The site on the putative HTH-type transcriptional regulator YybR poses a problem of covering greasy, uneven surface. Its helices present aliphatic side chains such as isoleucine and leucine alongside bulky tryptophan and tyrosine rings, with charged groups scattered among them. The binder is a 69-residue minibinder with three helices. All structures here are computer models, and each effect on binding is predicted from a modelled interface, with nothing measured.

Target sequence: MHSKKFTQKSHQNQVEEPIRDIICPMSDTICTISKSWTLLILWHLKVGKKRFNKIIEELGNISPKTLTKRLRELEDHGLVDRKRFNEIPPRVEYSLNQKGVELIKCFKYLDIWHSKWNYEK

Starting binder: SKEEKKFKKIFEKLDKLFEKLVKKLPPEMQEEMRKARDELVKEAKKEGDFPGIIAYVVFLREIAPIINQ

The two are predicted to dock like this:
């Protein structure tokens, strides 16, 4: 039975510290969005606005505390908008703004690269 | 501008890290990997330096397990 340990190792990239040593001193924004879960959150928001609990459901294993922190960071860096509706109970929705939409366009190129490199016929 | 110089320096350092990794591969795979890097980063960079750097970071994360097996 292959374990969570293998999954953890595939998420722990051996270039992670060299990458962070390069980008974090020079760009707080890029440093922030390169954190765990952050790119995946952006990916799930590409299809449209979502409520907090829907994002939790889709990501599966993310804690509410972590998601709150990541969404706050994304909002502070101008990639995600938060909209609160005055309802009972209150509704909060998250969406990519224009800067965020432009950023995730690069994910399409990564998909193409994966196809070429991993050639599945 | 000061921002442009910062991003240029980031790209230069990421390029150096990429070359350090890719040199571990057979020569024919090195060329294919450089083409993939160029296509990905150049296309993302058309959207701005910010998307270019993020694409590069994701790219490096994807290739490192393959190279360091």

Every mutation is in the binder, and each mutant is built on and compared with the best design so far.

## Mutant 1: position 54

With Ile54 changed to Leu, the complex is predicted to hold together about as before. In helix 3, Ile54 lies against the target's Ile33 and Leu39; leucine keeps Ile33 and trades Leu39 for Leu103. One hydrophobic contact replaces another, which may explain the even result. The starting design stays.

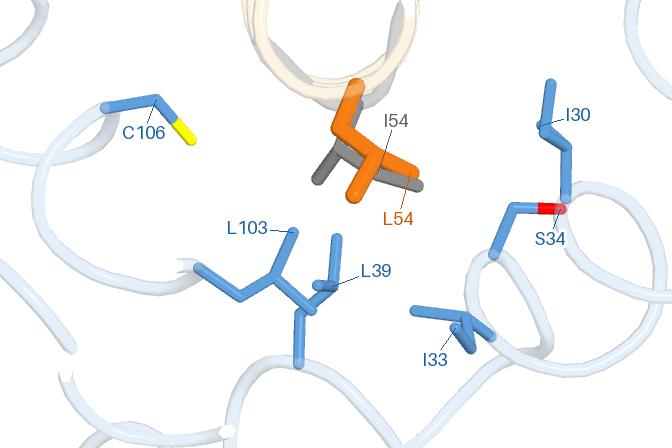
Ile54 to Leu, with the old side chain gray, the new one orange and the target's residues, including Ile33, Leu39 and Leu103, blue. The close-ups each come from a single predicted structure, whose polar contacts are dashed; some don't hold up in repeat predictions, and the text doesn't count them.

## Mutant 2: position 49

The predicted effect of Asp49 to Thr on binding is unfavorable. Asp49 has no steady contact with the target, yet the mutant cannot be placed with confidence. Contacts do not explain this, although an aspartate at the start of helix 3 could help stabilize that helix. Asp49 stays.

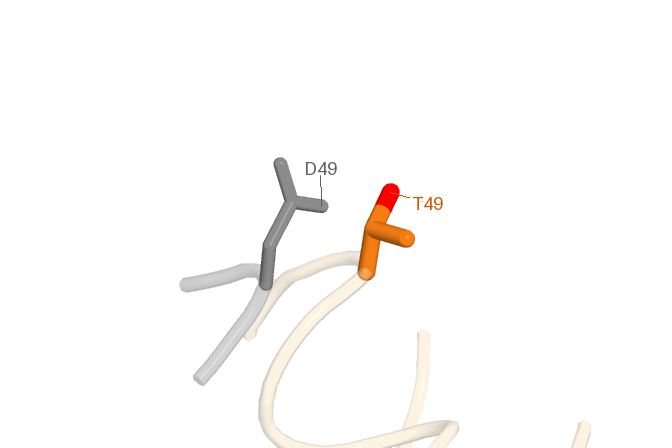
Asp49 to Thr, with no target residue near enough to be drawn.

## Mutant 3: position 36

Ala36 to Gly is expected to leave the binder neither tighter nor looser. The alanine, in helix 2, only grazes the target's Trp113, and glycine grazes Trp113 and Trp117. The methyl group seems to contribute little in this design. The mutation is not kept.

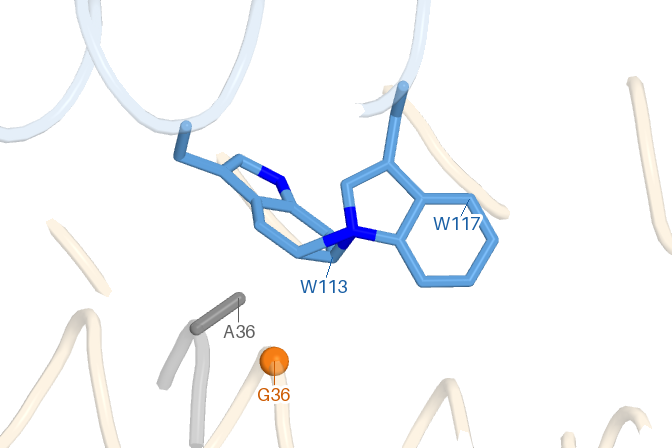
Ala36 to Gly beside the target's Trp113 and Trp117.

## Mutant 4: positions 10, 14 and 40

Owing to Ile10 to Leu, Leu14 to Lys and Leu40 to Phe together, the modelled complex weakens. Ile10 and Leu14 in helix 1 cover the target's Met26 and Ile22, respectively, while Leu40 meets its Tyr109 and Leu110. The mutant has no reliable pose. A charge facing Ile22 is a plausible cause, but the three mutations cannot be separated, and all are dropped.

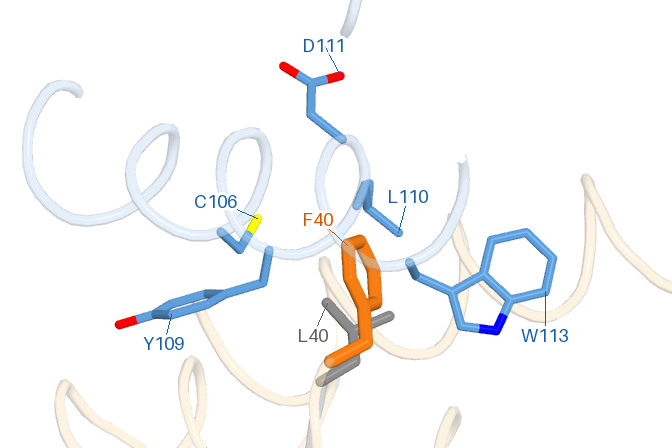
Leu40 to Phe, laid onto the earlier design's pose, near the target's Tyr109, Leu110 and Trp113.

## Mutant 5: positions 55, 59 and 64

For Ala55 to Val, Phe59 to Gln and Ala64 to Leu, the computed effect on binding is unfavorable. In helix 3, Ala55 brushes the target's Leu110, Phe59 rests on its Trp113 and Ala64 on its Val15. The mutant's placement is uncertain. Losing the aromatic pairing could be responsible, as could crowding where the alanines were. None is kept.

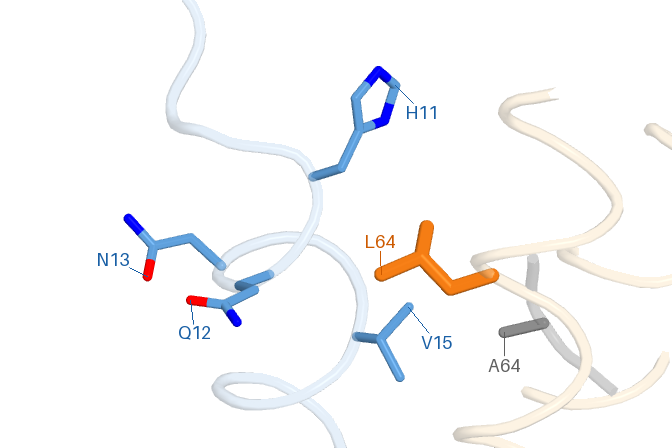
Ala64 to Leu near the target's His11 and Val15.

## Mutant 6: positions 40, 43 and 54

Leu40 to Ile, Glu43 to Pro and Ile54 to Leu together are predicted to make a tighter binder. Ile40 keeps the target's Tyr109 and Leu110 and adds Trp113. Pro43 lies on the target's Tyr109 as the glutamate did, but without a charge, and the binder's Glu47 gains a hydrogen bond to that tyrosine. Leu54 now reaches the target's Leu103 as well as Ile33 and Leu39.

Broader nonpolar packing may explain the gain. Leu54 alone made little difference, so the helix 2 mutations probably matter, separately or in combination with it. All three carry forward.

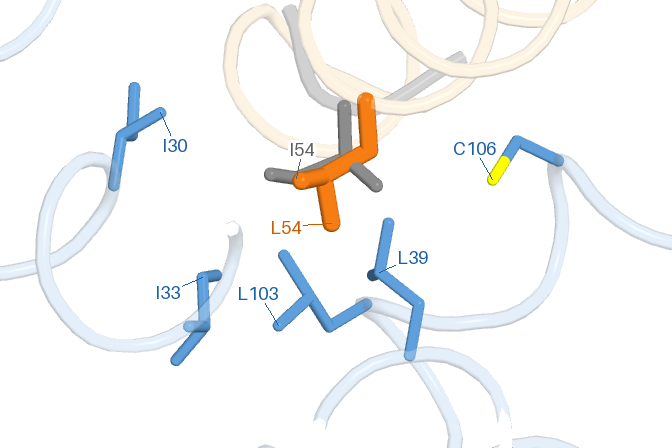
Ile54 to Leu among the target's Ile33, Leu39 and Leu103.

## Mutant 7: position 65

Owing to Pro65 to Lys, the complex is predicted to weaken. Neither residue, late in helix 3, touches the target steadily. Elsewhere, the binder's Pro51 and Asn68 gain contacts, but Leu21 leaves the target's Val15, and Ala44 and Glu47 lose their packing and hydrogen bond, respectively, with its Tyr109. Any effect appears indirect. Mutant 6 remains the best design so far.

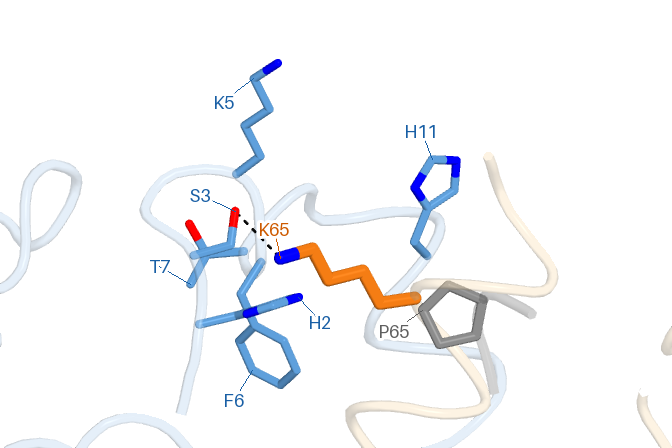
Pro65 to Lys with the target's Lys5, Phe6 and His11.

## Mutant 8: position 13

The predicted effect of Lys13 to Trp on binding is strongly unfavorable. Lys13 in helix 1 lies across the target's Ile22 and Met26, and with tryptophan no dependable pose emerges. A rigid double ring may not fit where a slender, flexible chain does, even against hydrophobic partners. Lys13 stays.

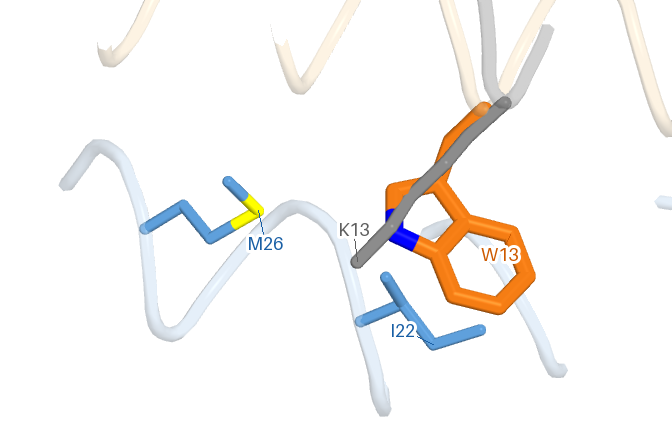
Lys13 to Trp beside the target's Ile22 and Met26.

## Mutant 9: positions 40 and 68

Ile40 to Tyr with Asn68 to Phe leaves the modelled binding neither tighter nor looser. Tyr40 meets the same target residues as isoleucine: Tyr109, Leu110 and Trp113. Phe68 keeps the target's Gln14 and adds His11, while the binder's Ala36 loses Trp113. The rings appear tolerated without net benefit, and neither is kept.

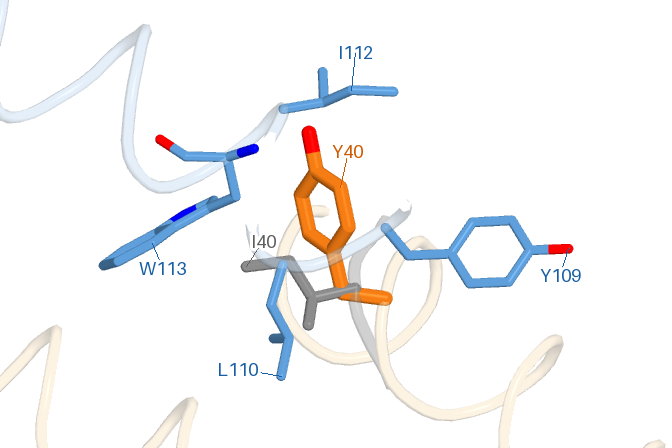
Ile40 to Tyr against the target's Tyr109, Leu110 and Trp113.

## Mutant 10: position 58

Owing to Val58 to Met, the predicted complex strengthens greatly. Valine, in the middle of helix 3, reaches only the target's Leu110, whereas methionine also reaches Leu39 and Phe107. Its longer, flexible chain probably fills hydrophobic space that the short, branched valine leaves empty. The binder's Phe50, Pro51 and Arg61 also gain packing on the target's Ile33, Cys106 and Glu16, respectively. This becomes the best design so far.

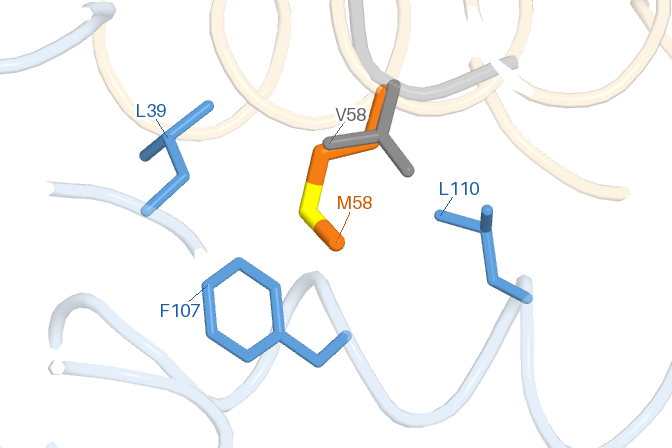
Val58 to Met among the target's Leu39, Phe107 and Leu110.

## Mutant 11: positions 6, 21 and 50

For Lys6 to Glu, Leu21 to Asn and Phe50 to Gln, the computed effect on binding is very unfavorable. Lys6 packs against the target's Met26 and hydrogen bonds to its backbone; glutamate hardly reaches it. Asn21 only skims the target's Val15, which leucine covered. Phe50 spans the target's Thr29, Ile30, Ile33 and Leu103, and glutamine retains just Ile30. All three lose contact, so the cost may be shared, and they are discarded.

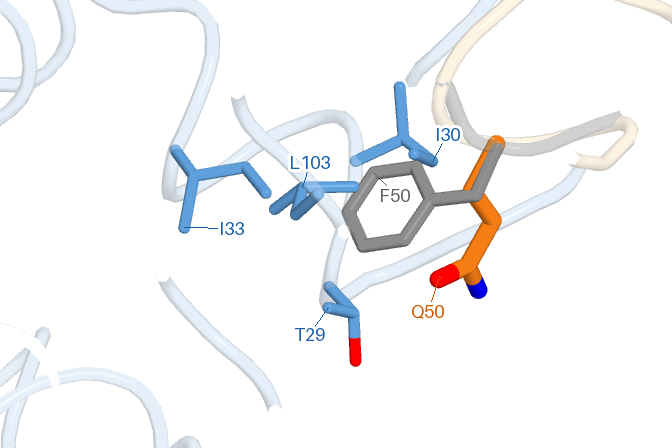
Phe50 to Gln near the target's Thr29, Ile30, Ile33 and Leu103.

## Mutant 12: positions 36 and 62

Ala36 to Ile with Glu62 to Asp is expected to make a much looser binder. Ile36 adds the target's Trp117 to the existing Trp113 contact, but the binder's Ile40 loses Leu110 and Trp113, and its Ala44 loses Tyr109. Asp62 keeps the hydrogen bond to the target's His114 without glutamate's packing against it. Added bulk may displace helix 2, though the shorter acid could also be responsible. Neither is kept.

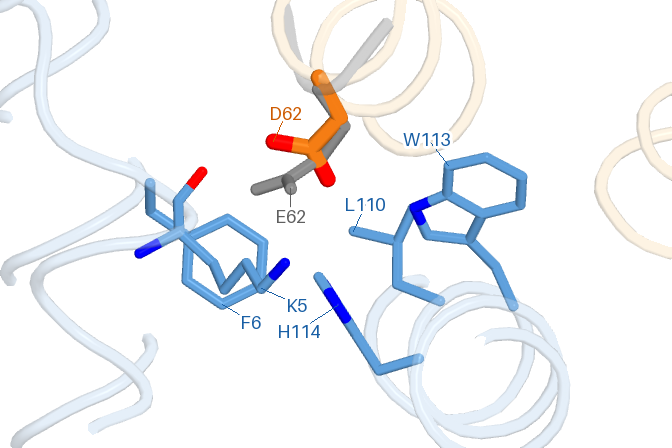
Glu62 to Asp near the target's Trp113 and His114.

## Mutant 13: positions 36 and 50

Owing to Ala36 to Gly and Phe50 to Tyr, the modelled complex weakens. Glycine loosens the contact with the target's Trp113. Tyr50 keeps the target's Thr29 and Ile30 but loses Ile33 and Leu103, perhaps because its hydroxyl suits that greasy patch poorly. Gly36 was harmless in mutant 3, which points toward the tyrosine, but Ala36 packs more closely now than it did then. Both are dropped.

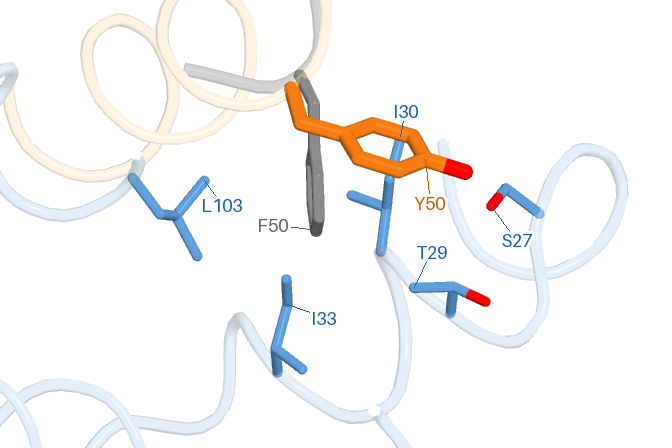
Phe50 to Tyr with the target's Thr29, Ile30, Ile33 and Leu103.

## Mutant 14: positions 17, 36 and 47

The predicted effect of Leu17 to Ile, Ala36 to Lys and Glu47 to Gln is strongly unfavorable. Leu17 covers the target's Pro18 and Ile22, and Ala36 its Trp113. Glu47 forms a salt bridge with the target's Lys108 and a hydrogen bond with its Tyr109. The mutant has no trustworthy pose, so altered branching, crowding and the lost negative charge all remain possible causes. None carries forward.

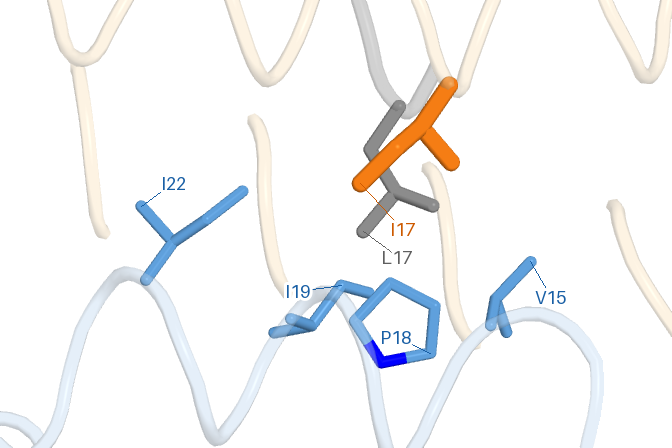
Leu17 to Ile near the target's Pro18 and Ile22.

## Mutant 15: positions 13 and 60

Lys13 to Gln with Leu60 to Gly makes the binder far looser in the prediction. Gln13 preserves lysine's contact with the target's Ile22. Leu60 rests on the target's Ile19, which glycine scarcely touches. Glycine removes hydrophobic surface and tends to destabilize helices, making it the likelier cause, although it is not tested alone. Mutant 10 stands.

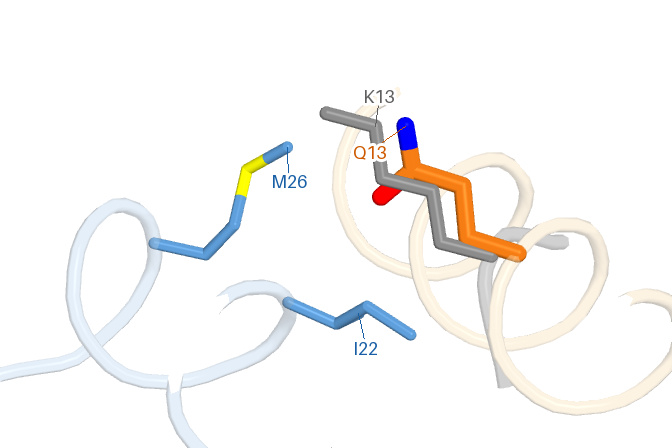
Lys13 to Gln beside the target's Ile22 and Met26.

## Mutant 16: positions 10, 39 and 40

Owing to Ile10 to Glu, Glu39 to Tyr and Ile40 to Asp, the complex is predicted to weaken sharply, and its pose becomes unreliable. Acids replace the side chains covering the target's Met26 and its Tyr109, Leu110 and Trp113, where stripping water from a charge would be costly. Tyr39 also cannot make glutamate's salt bridge to the target's Lys116. Any of these could contribute, and all are dropped.

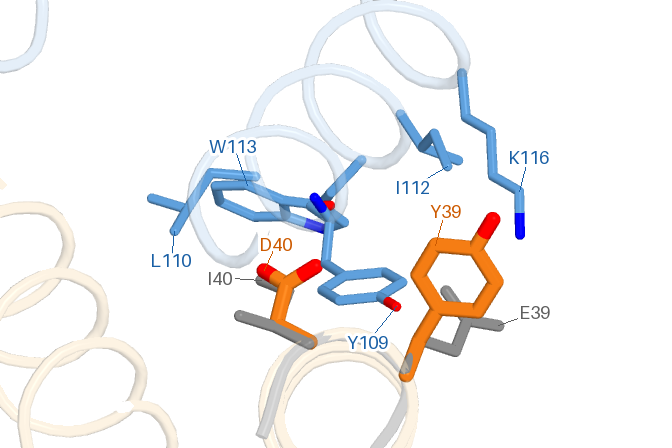
Ile40 to Asp and Glu39 to Tyr, laid onto the earlier design's pose, near the target's Tyr109, Leu110, Trp113 and Lys116.

## Mutant 17: positions 13, 40 and 44

For Lys13 to Arg, Ile40 to Leu and Ala44 to Gly, the computed effect on binding is very unfavorable. Arg13 keeps the target's Ile22, but Leu40 loses its Trp113 and Gly44 its Tyr109. The binder's Glu39 also loses the salt bridge to Lys116, and Glu47 lets go of Tyr109. This suggests a loosening along helix 2, without singling out one mutation. None is kept.

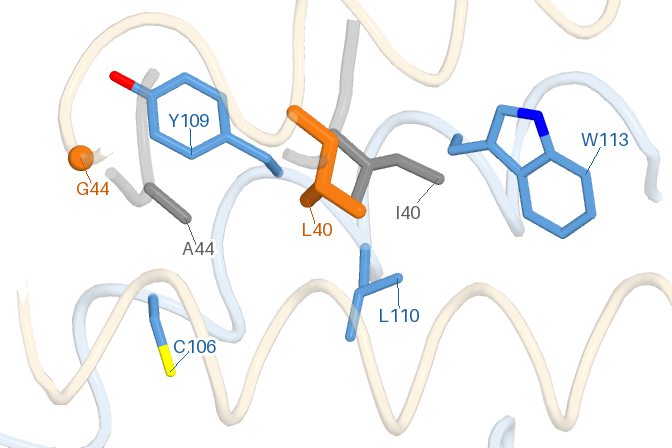
Ile40 to Leu and Ala44 to Gly near the target's Tyr109, Leu110 and Trp113.

## Mutant 18: position 47

Glu47 to Asp is expected to make a looser binder. At the end of helix 2, glutamate pairs with the target's Lys108 and both packs against and hydrogen bonds to its Tyr109. Aspartate merely brushes the target's Lys105 and Tyr109. It has the same charge but is one carbon shorter, so reach seems to matter. Glu47 stays.

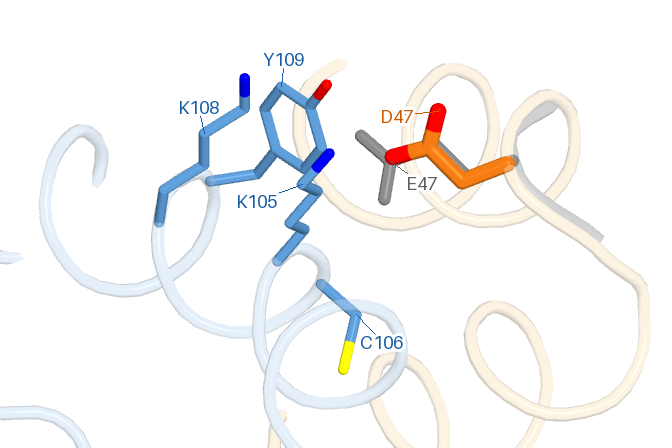
Glu47 to Asp near the target's Lys105, Lys108 and Tyr109.

## Mutant 19: positions 8 and 65

Owing to Lys8 to Arg and Pro65 to Lys, the predicted complex strengthens. Neither position has a steady target contact before or after. Elsewhere, the binder's Met33 and Glu62 gain the target's Trp113, and Phe59 gains its Leu110, while contacts with its Val15 and Tyr109 are lost.

Replacing proline may let helix 3 settle differently, but the contacts give no clear explanation. Lys65 alone was unfavorable before Met58 was present, so the difference could lie in Arg8 or in that changed background. Both mutations are kept.

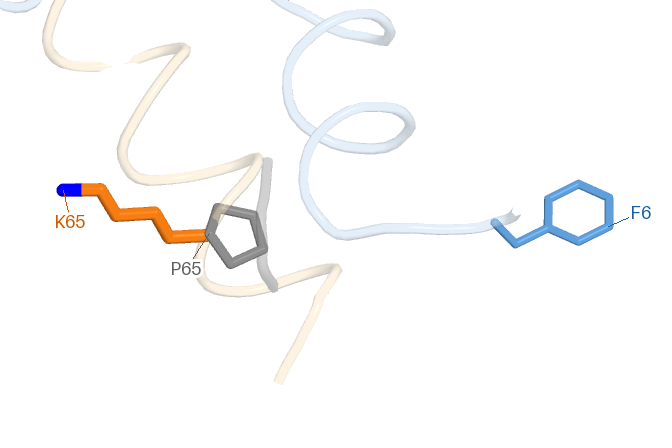
Pro65 to Lys with the target's Phe6.

## The resulting design

Mutant 19 is the best design overall, with a confidently modelled interface and much better predicted binding than the start. It carries Lys8 to Arg, Leu40 to Ile, Glu43 to Pro, Ile54 to Leu, Val58 to Met and Pro65 to Lys.

Final binder: SKEEKKFRKIFEKLDKLFEKLVKKLPPEMQEEMRKARDEIVKPAKKEGDFPGILAYVMFLREIAKIINQ

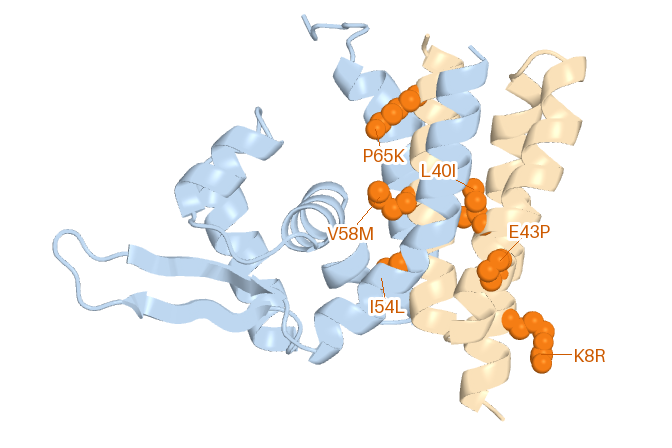
The whole final complex, with the target pale blue, the binder pale orange and the side chains that differ from the start as orange spheres.

## What the target wants

The predictions favor nonpolar side chains of suitable shape along binder helix 3. The clearest case is a long, flexible methionine at 58, reaching the target's Leu39, Phe107 and Leu110. Beside it, Leu54 and Phe50 cover the target's Ile33 and Leu103, and Phe59 meets its Trp113.

On helix 2, they favor a hydrophobic residue at 40, such as isoleucine, and small alanines at 36 and 44, with Pro43 against the target's Tyr109. On helix 1, Ile10, Leu14 and Leu17 cover the target's Met26, Ile22 and Pro18, and lysine is preferred to tryptophan at 13. Glutamate is favored over aspartate at 47, and possibly at 62, while Asp49 is worth retaining despite having no steady contact.

The predictions argue against polar or charged replacements on the hydrophobic face, glycine at 44 or 60, and extra bulk at 36. These warnings come from combined mutations, so they are less certain than the single-mutation results at 13, 47, 49 and 58.